Biochemist: The target is 5-formyltetrahydrofolate cyclo-ligase from Saccharibacillus, with this sequence: MERVRAELPESLRLEASSVVCEYAADRLDALRERKGAPLVVLGYLPYRGELDIRPLLETCRGCGDTVLAPRIERGTRRMRLLELKSAADEASGSWGIPEPKEHLPEWPEDRLGSIDVMFVPGLAFDFKGGRVGYGGGFYDRLMERFEACGASPGIWALSFAEQTVEEVPMEPHDFRIELLIVPSGMNSTQDLV

Our 63-residue minibinder starts as: SSFKEDLKAYREFTKRVFKIADEVGLIYTPTAEPLAVEGTDSKEAKELFKQYKEHVKKYKEYQ

Predicted starting complex, target first:
């Protein structure tokens, strides 16, 4: 049973990602209209099987938005938020994994409050804002940095249907996803907080 | 074992791995997924990381 199901074929992964990105772009359009200005969007660079957010990032850049992505600072578990002005700003890291080039402009700490939306990757999600991450606390520390300067970005996630679970056990201090976008087109009303 | 039991084990392994992460040199993807242990001969660290990766694999296989 556990070996019957493999990772999604690449074409299906890309197709589902495209649908989810279109839904996310529609929601960002509404936010941009309400703001009356380009957005500052914190995305991520996907690795293997992860939902491919790149079409969304390209759409954001085409709308004049600022697009940020993390680069990992080992030892401190700090994510440096670097501006990606094009796909050419990616480079192979020490293990051949794509990441933002090291020399890119870093978003300053005192401007974290300008980030409108953060897209948070994860292993699994539920429809009550629960998220299973990779366990290093990188996004939890980023949330602490937002709180320290009064920043309140939208906390959104993009998910394949296969990554959704009935319930993620949550601890009291865990942050919650505010909007979960899936290929079915349902952005179920999250319960909330 | 159930999803909740697997998640509890996963969280325990991640706590132990990341407790010594500065000593073992974890290699990360841009989404903060640990891929490898670099620059250590510690059998304990390598075994913990192996067990952690098996749990990550299980979540992908529940799909």

Where does it sit?

Structural biologist: Its first helix lies against target V132 to G136 and P169, and its second against target L123. The connecting loop meets the target's aromatic Y44, Y47, W95 and F138. All structures and binding changes here are computed, not measured.

Biochemist: Each mutant builds on the best binder so far, the working design. Binder Y28 rests against target I72 and F138. Is Y28V better, worse or the same?

Structural biologist: Worse, by prediction, with no reliable pose. Valine probably cannot reach as far as the aromatic ring.

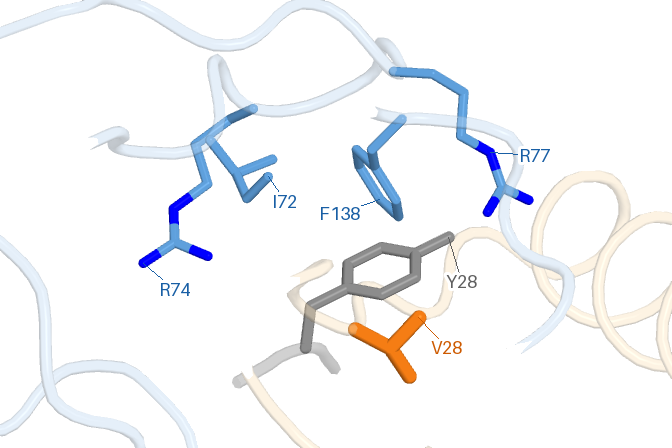
Y28V near target I72, R74, R77 and F138, with the old side chain gray, the new orange and target residues blue. In every panel, a dashed line is a polar contact in that particular model; a bond that most other predictions lack is treated as absent in the text.

Biochemist: Binder I27 touches target W95, and Q63 meets target E162 and Q163. What does I27E/Q63R do to complex formation?

Structural biologist: It is predicted to be disfavoured. Placement is uncertain; a charge beside tryptophan may be costly, but either mutation could be responsible.

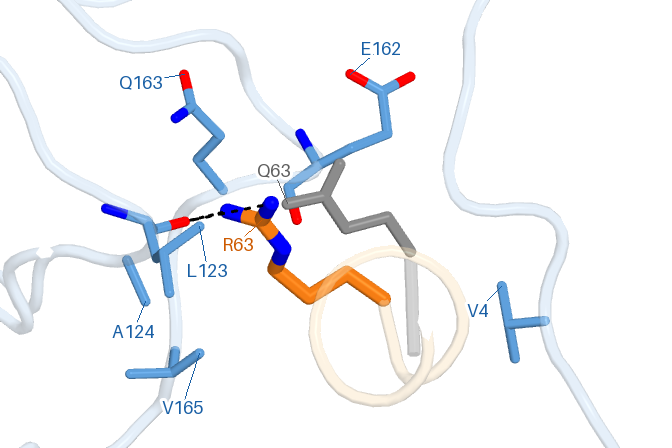
Q63R near target L123, E162 and Q163.

Biochemist: Binder G25, in the loop, has no consistent target contact. Does G25L improve recognition?

Structural biologist: No, predicted recognition worsens. There are no dependable contacts to explain it, though the loop may need glycine's backbone freedom.

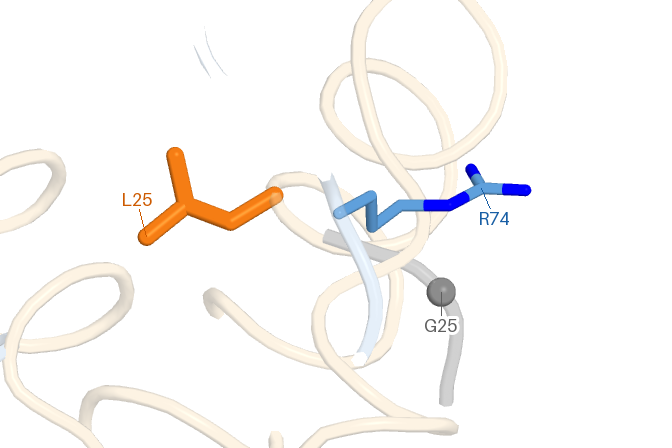
G25L overlaid on the earlier pose, near target R74.

Biochemist: Would I27F/Y28I/Q63R raise or lower binding? The old residues touch target W95, I72, F138, E162 and Q163.

Structural biologist: Lower it, the prediction says, and no clear pose emerges. Losing the binder's Y28 ring again is one possible cause.

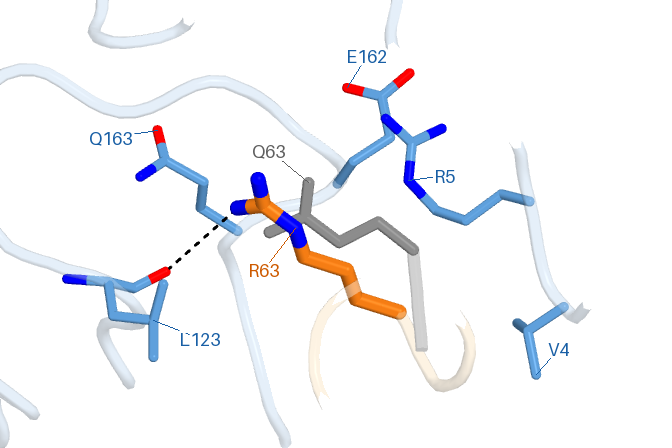
Q63R near target R5, L123, E162 and Q163.

Biochemist: In the first helix, F18 covers target R77, G135 and G136, its backbone hydrogen-bonding to that arginine. Is F18R better, worse or the same?

Structural biologist: Worse, as modelled, without a trustworthy pose. Arginine may repel target R77.

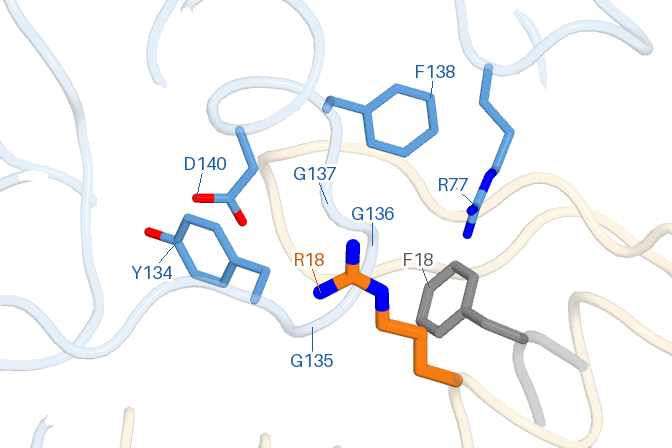
F18R near target R77, G135 and G136.

Biochemist: Binder A32, in the loop, leans on target F138. Predict how A32G affects complex formation.

Structural biologist: It is predicted to be favoured, so this becomes the working design. Glycine only grazes target I72, Y134 and F138, while binder T31 stops packing against target E50 but keeps their hydrogen bond. Added flexibility may help the loop settle.

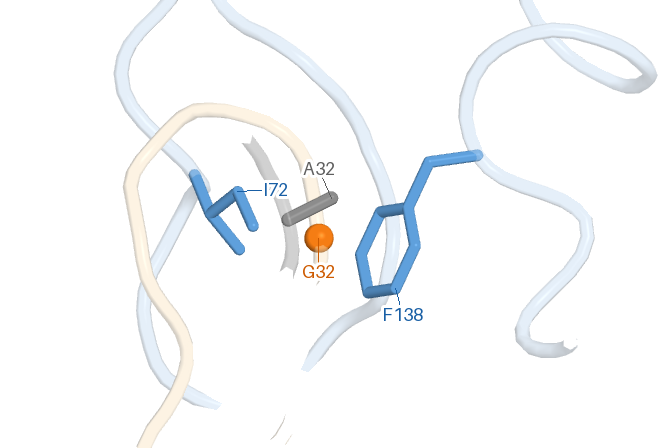
A32G near target I72 and F138.

Biochemist: Binder F18 now also touches target F138. Does F18V improve recognition?

Structural biologist: No, modelled recognition worsens, and the pose is unresolved. The smaller side chain may leave a gap.

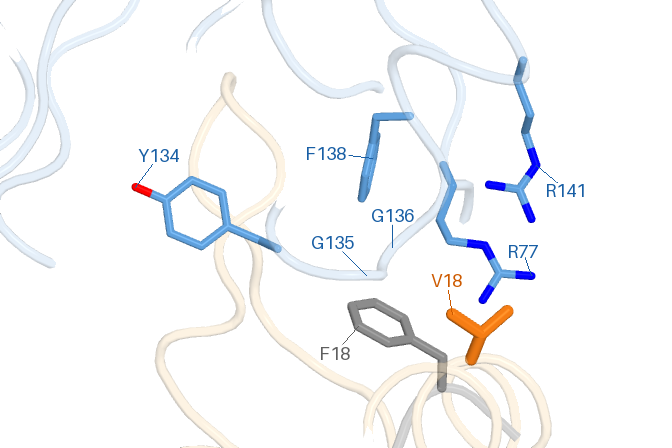
F18V near target R77, G135, G136 and F138.

Biochemist: Binder R11 and K60 hydrogen-bond to the backbones of target P169 and M1 respectively, and F18 covers that same patch. Would R11K/F18L/K60L raise or lower binding?

Structural biologist: It is expected to lower it. With no credible pose, I can only suggest lost hydrogen bonds or ring packing.

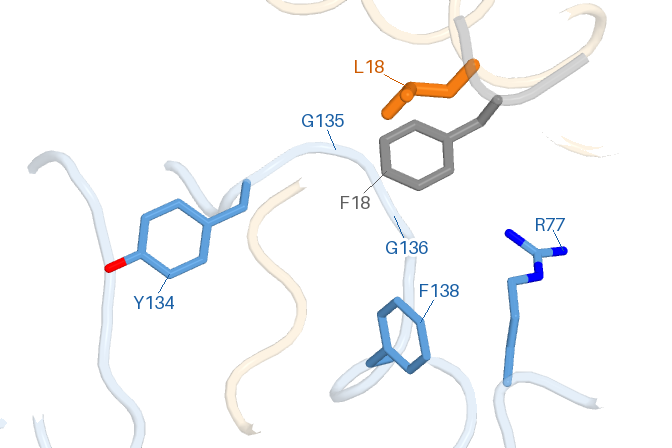
F18L near target R77, G135, G136 and F138.

Biochemist: Binder T29 touches target Y47. Binder E33 forms a salt bridge with target R5 and lies by target Y134 and the like-charged E50. How does T29E/E33K compare?

Structural biologist: Worse, by prediction, with uncertain placement. Lysine could suit target E50, but losing the salt bridge or charging position 29 may outweigh that.

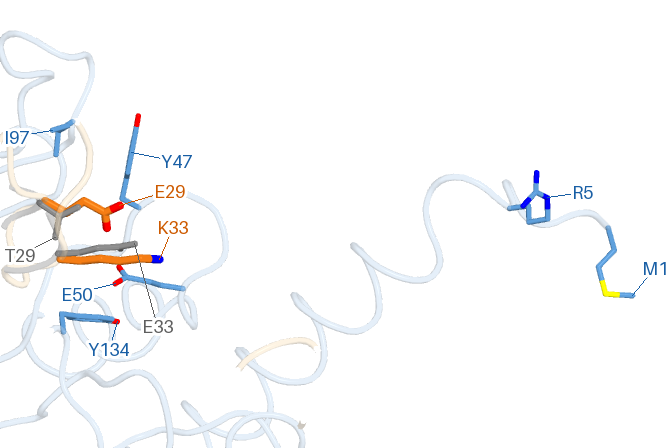
T29E/E33K near target R5, Y47, E50 and Y134.

Biochemist: Binder T31 nestles against target Y44 and P121 and hydrogen-bonds to E50. In the second helix, E61 pairs with target R3. What does T31L/E61W do to complex formation?

Structural biologist: It is predicted to leave it about the same, so the working design stays. Leucine contacts all three of threonine's partners, and tryptophan meets target L123. Binder F3 and Y62 gain contacts while Y10 and T14 lose some, so the changes may cancel.

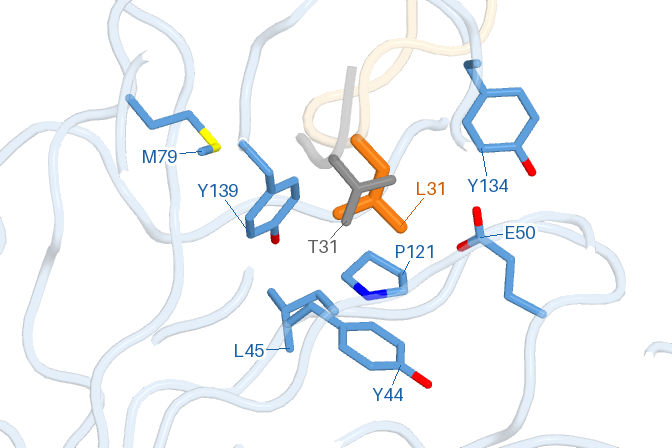
T31L near target Y44, E50 and P121.

Biochemist: Binder A36 touches target W95, E61 has its salt bridge, and Q63 skims target E162, T164 and V165. Does A36E/E61D/Q63D improve recognition?

Structural biologist: No, computed recognition worsens, with no settled pose. Added acids may sit poorly beside target W95 and E162.

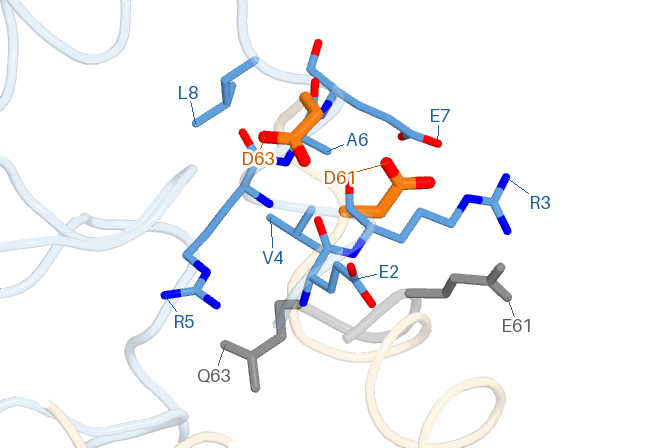
E61D/Q63D overlaid on the earlier pose, near target E2, R3 and R5.

Biochemist: Binder Y10 contacts target L123 and V132 and hydrogen-bonds to the target backbone at G133 and Y134. Binder D22 grazes target R77, and L35 meets target Y47 and I97. Would Y10M/D22Q/L35Y raise or lower binding?

Structural biologist: Lower it greatly, by prediction. No reliable pose emerges. Losing tyrosine's hydroxyl is a plausible cause, though this mutant does not isolate it.

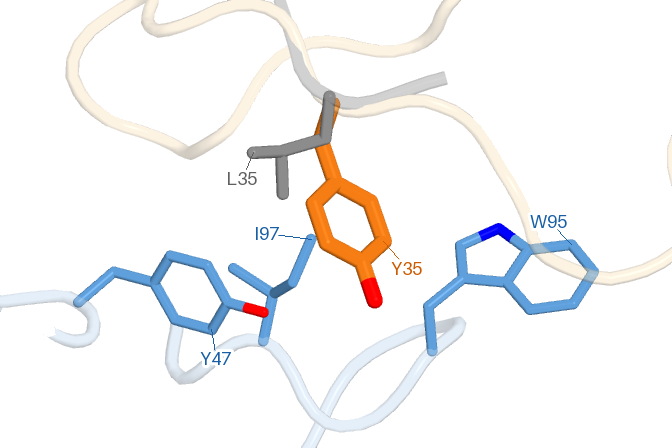
L35Y near target Y47, W95 and I97.

Biochemist: Binder I27 rests on target W95, and Y59, in the second helix, on target A124. Is I27M/Y59L better, worse or the same?

Structural biologist: Far better, as predicted, and it becomes the working design. Methionine merely brushes target R74, and leucine target L123. Binder Y28 gains target R74, binder V37 replaces A36 against target W95, and binder Q63 hydrogen-bonds to target L123's backbone. The benefit may come from this repositioning, with neither mutation individually credited.

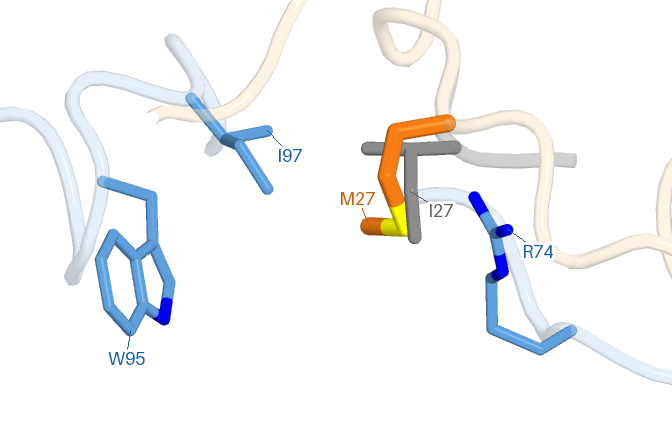
I27M near target R74, W95 and I97.

Biochemist: Binder F18 still covers its patch, E33 lies by target Y134 and E50, and E61's backbone hydrogen-bonds to target R3. Predict complex formation for F18V/E33I/E61K.

Structural biologist: It is predicted to be favoured, and all three enter the working design. Valine touches target G136, isoleucine fits against target Y47, E50 and Y134, and lysine grazes target R5. Binder T29 gains target I97, and Y52 hydrogen-bonds to target Y134's backbone. Replacing repulsion with packing at 33 may help. F18V alone loses in the earlier background, so here it may be offset or better accommodated.

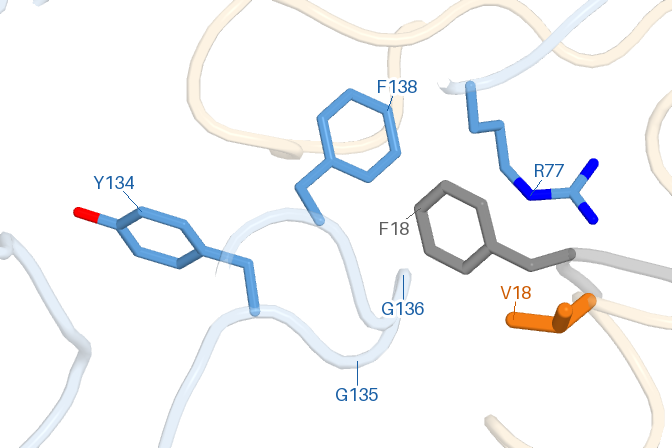
F18V near target R77, G135, G136 and F138.

Biochemist: Binder D22 now forms a salt bridge with target R77, M27 lies against target W95, and K61 skims target R5. Does D22S/M27Q/K61N improve recognition?

Structural biologist: No, predicted recognition is essentially unaffected, and the working design stays. Serine loses the bridge, glutamine hydrogen-bonds to target R74, and asparagine brushes target E2 and R3. The new bond may balance the losses.

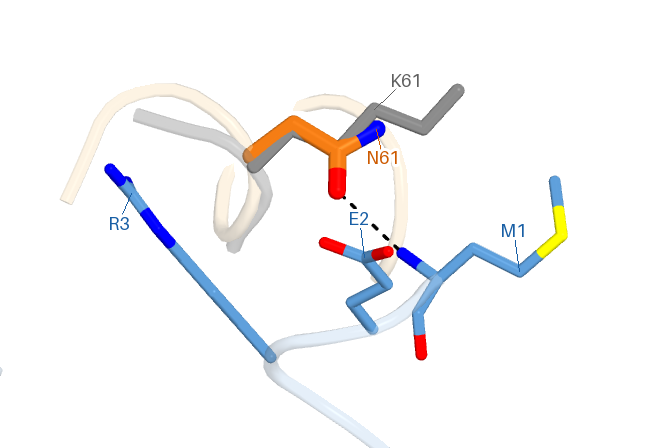
K61N near target M1, E2 and R3.

Biochemist: Binder T31 retains target Y44, P121 and the hydrogen bond to E50. Would T31V raise or lower binding?

Structural biologist: It is expected to lower it sharply. Valine touches target Y134 instead, and binder T29 and P30 lose contacts. The missing hydroxyl may matter, but leucine also lacks it and is tolerated alongside E61W. Perhaps leucine compensates by packing where valine cannot.

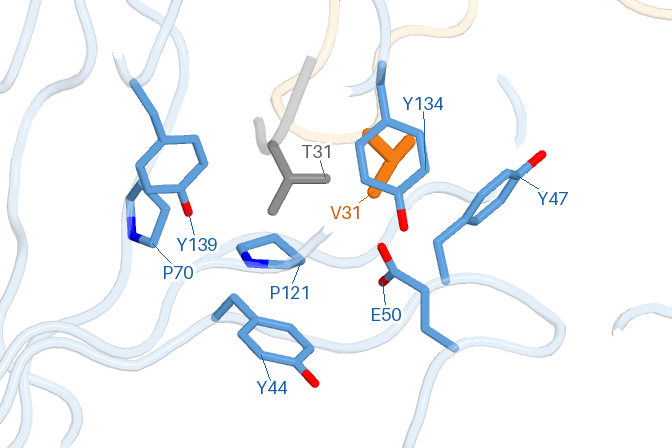
T31V near target Y44, E50, P121 and Y134.

Biochemist: Binder Y10 keeps its packing and its bonds to target G133 and Y134, while K61 scarcely reaches target R5. Is Y10D/K61Q better, worse or the same?

Structural biologist: Far worse, as computed, without a dependable pose. Aspartate is probably too short and charged for tyrosine's place, although K61Q could contribute.

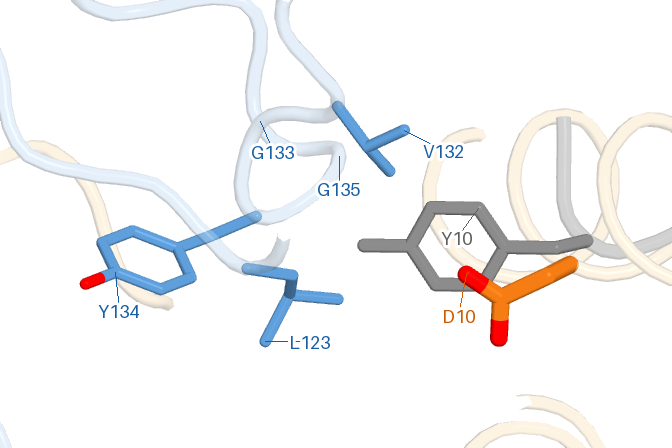
Y10D overlaid on the earlier pose, near target L123, V132, G133 and Y134.

Biochemist: Binder T29 sits against target Y47 and I97. What does T29F do to complex formation?

Structural biologist: It is predicted to be strongly disfavoured. Phenylalanine meets target W95 and I97, while binder T31 loses target Y44 and its bond to E50. The bulky ring seems to displace the loop.

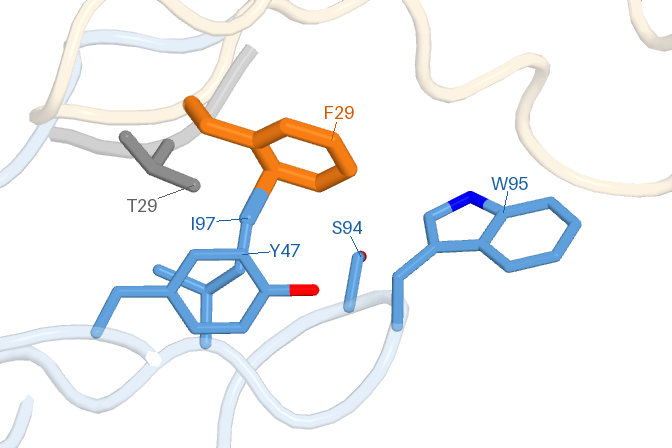
T29F near target Y47, W95 and I97.

Biochemist: Which design ranks best overall?

Structural biologist: The one carrying F18V/I27M/A32G/E33I/Y59L/E61K, predicted to bind far better than the start, with a confidently modelled interface: SSFKEDLKAYREFTKRVVKIADEVGLMYTPTGIPLAVEGTDSKEAKELFKQYKEHVKKLKKYQ

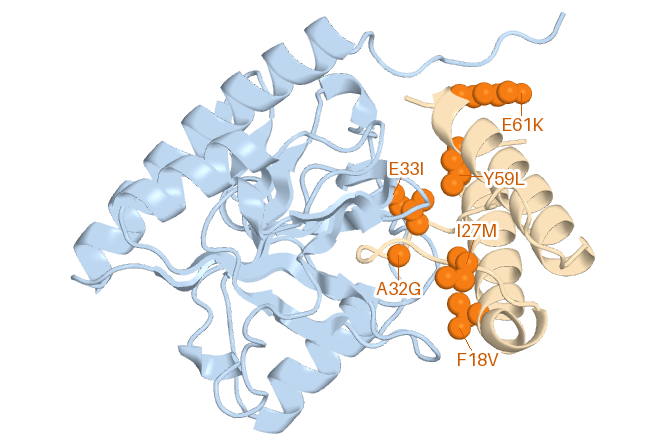
The final complex, target pale blue and binder pale orange, with side chains differing from the start as orange spheres.

Biochemist: So what does this target want from a binder?

Structural biologist: In the helices, the predictions favour keeping tyrosine at binder position 10, packed against target L123 and V132 and bonded to the nearby backbone. Binder R11 and Y52 also bond to target backbone, though neither is varied alone.

In the binder's loop, they favour glycine at 25 and 32, tyrosine at 28 against target F138, compact threonine at 29, and threonine at 31 bonding to target E50. Hydrophobic I33, M27 and, in the second helix, L59 are favoured within combinations, while V18 appears to depend on its accompanying mutations.

They argue against a bulky ring at binder position 29, valine at 28 or 31, arginine at 18 beside target R77 and, less directly, any loss of binder Y10.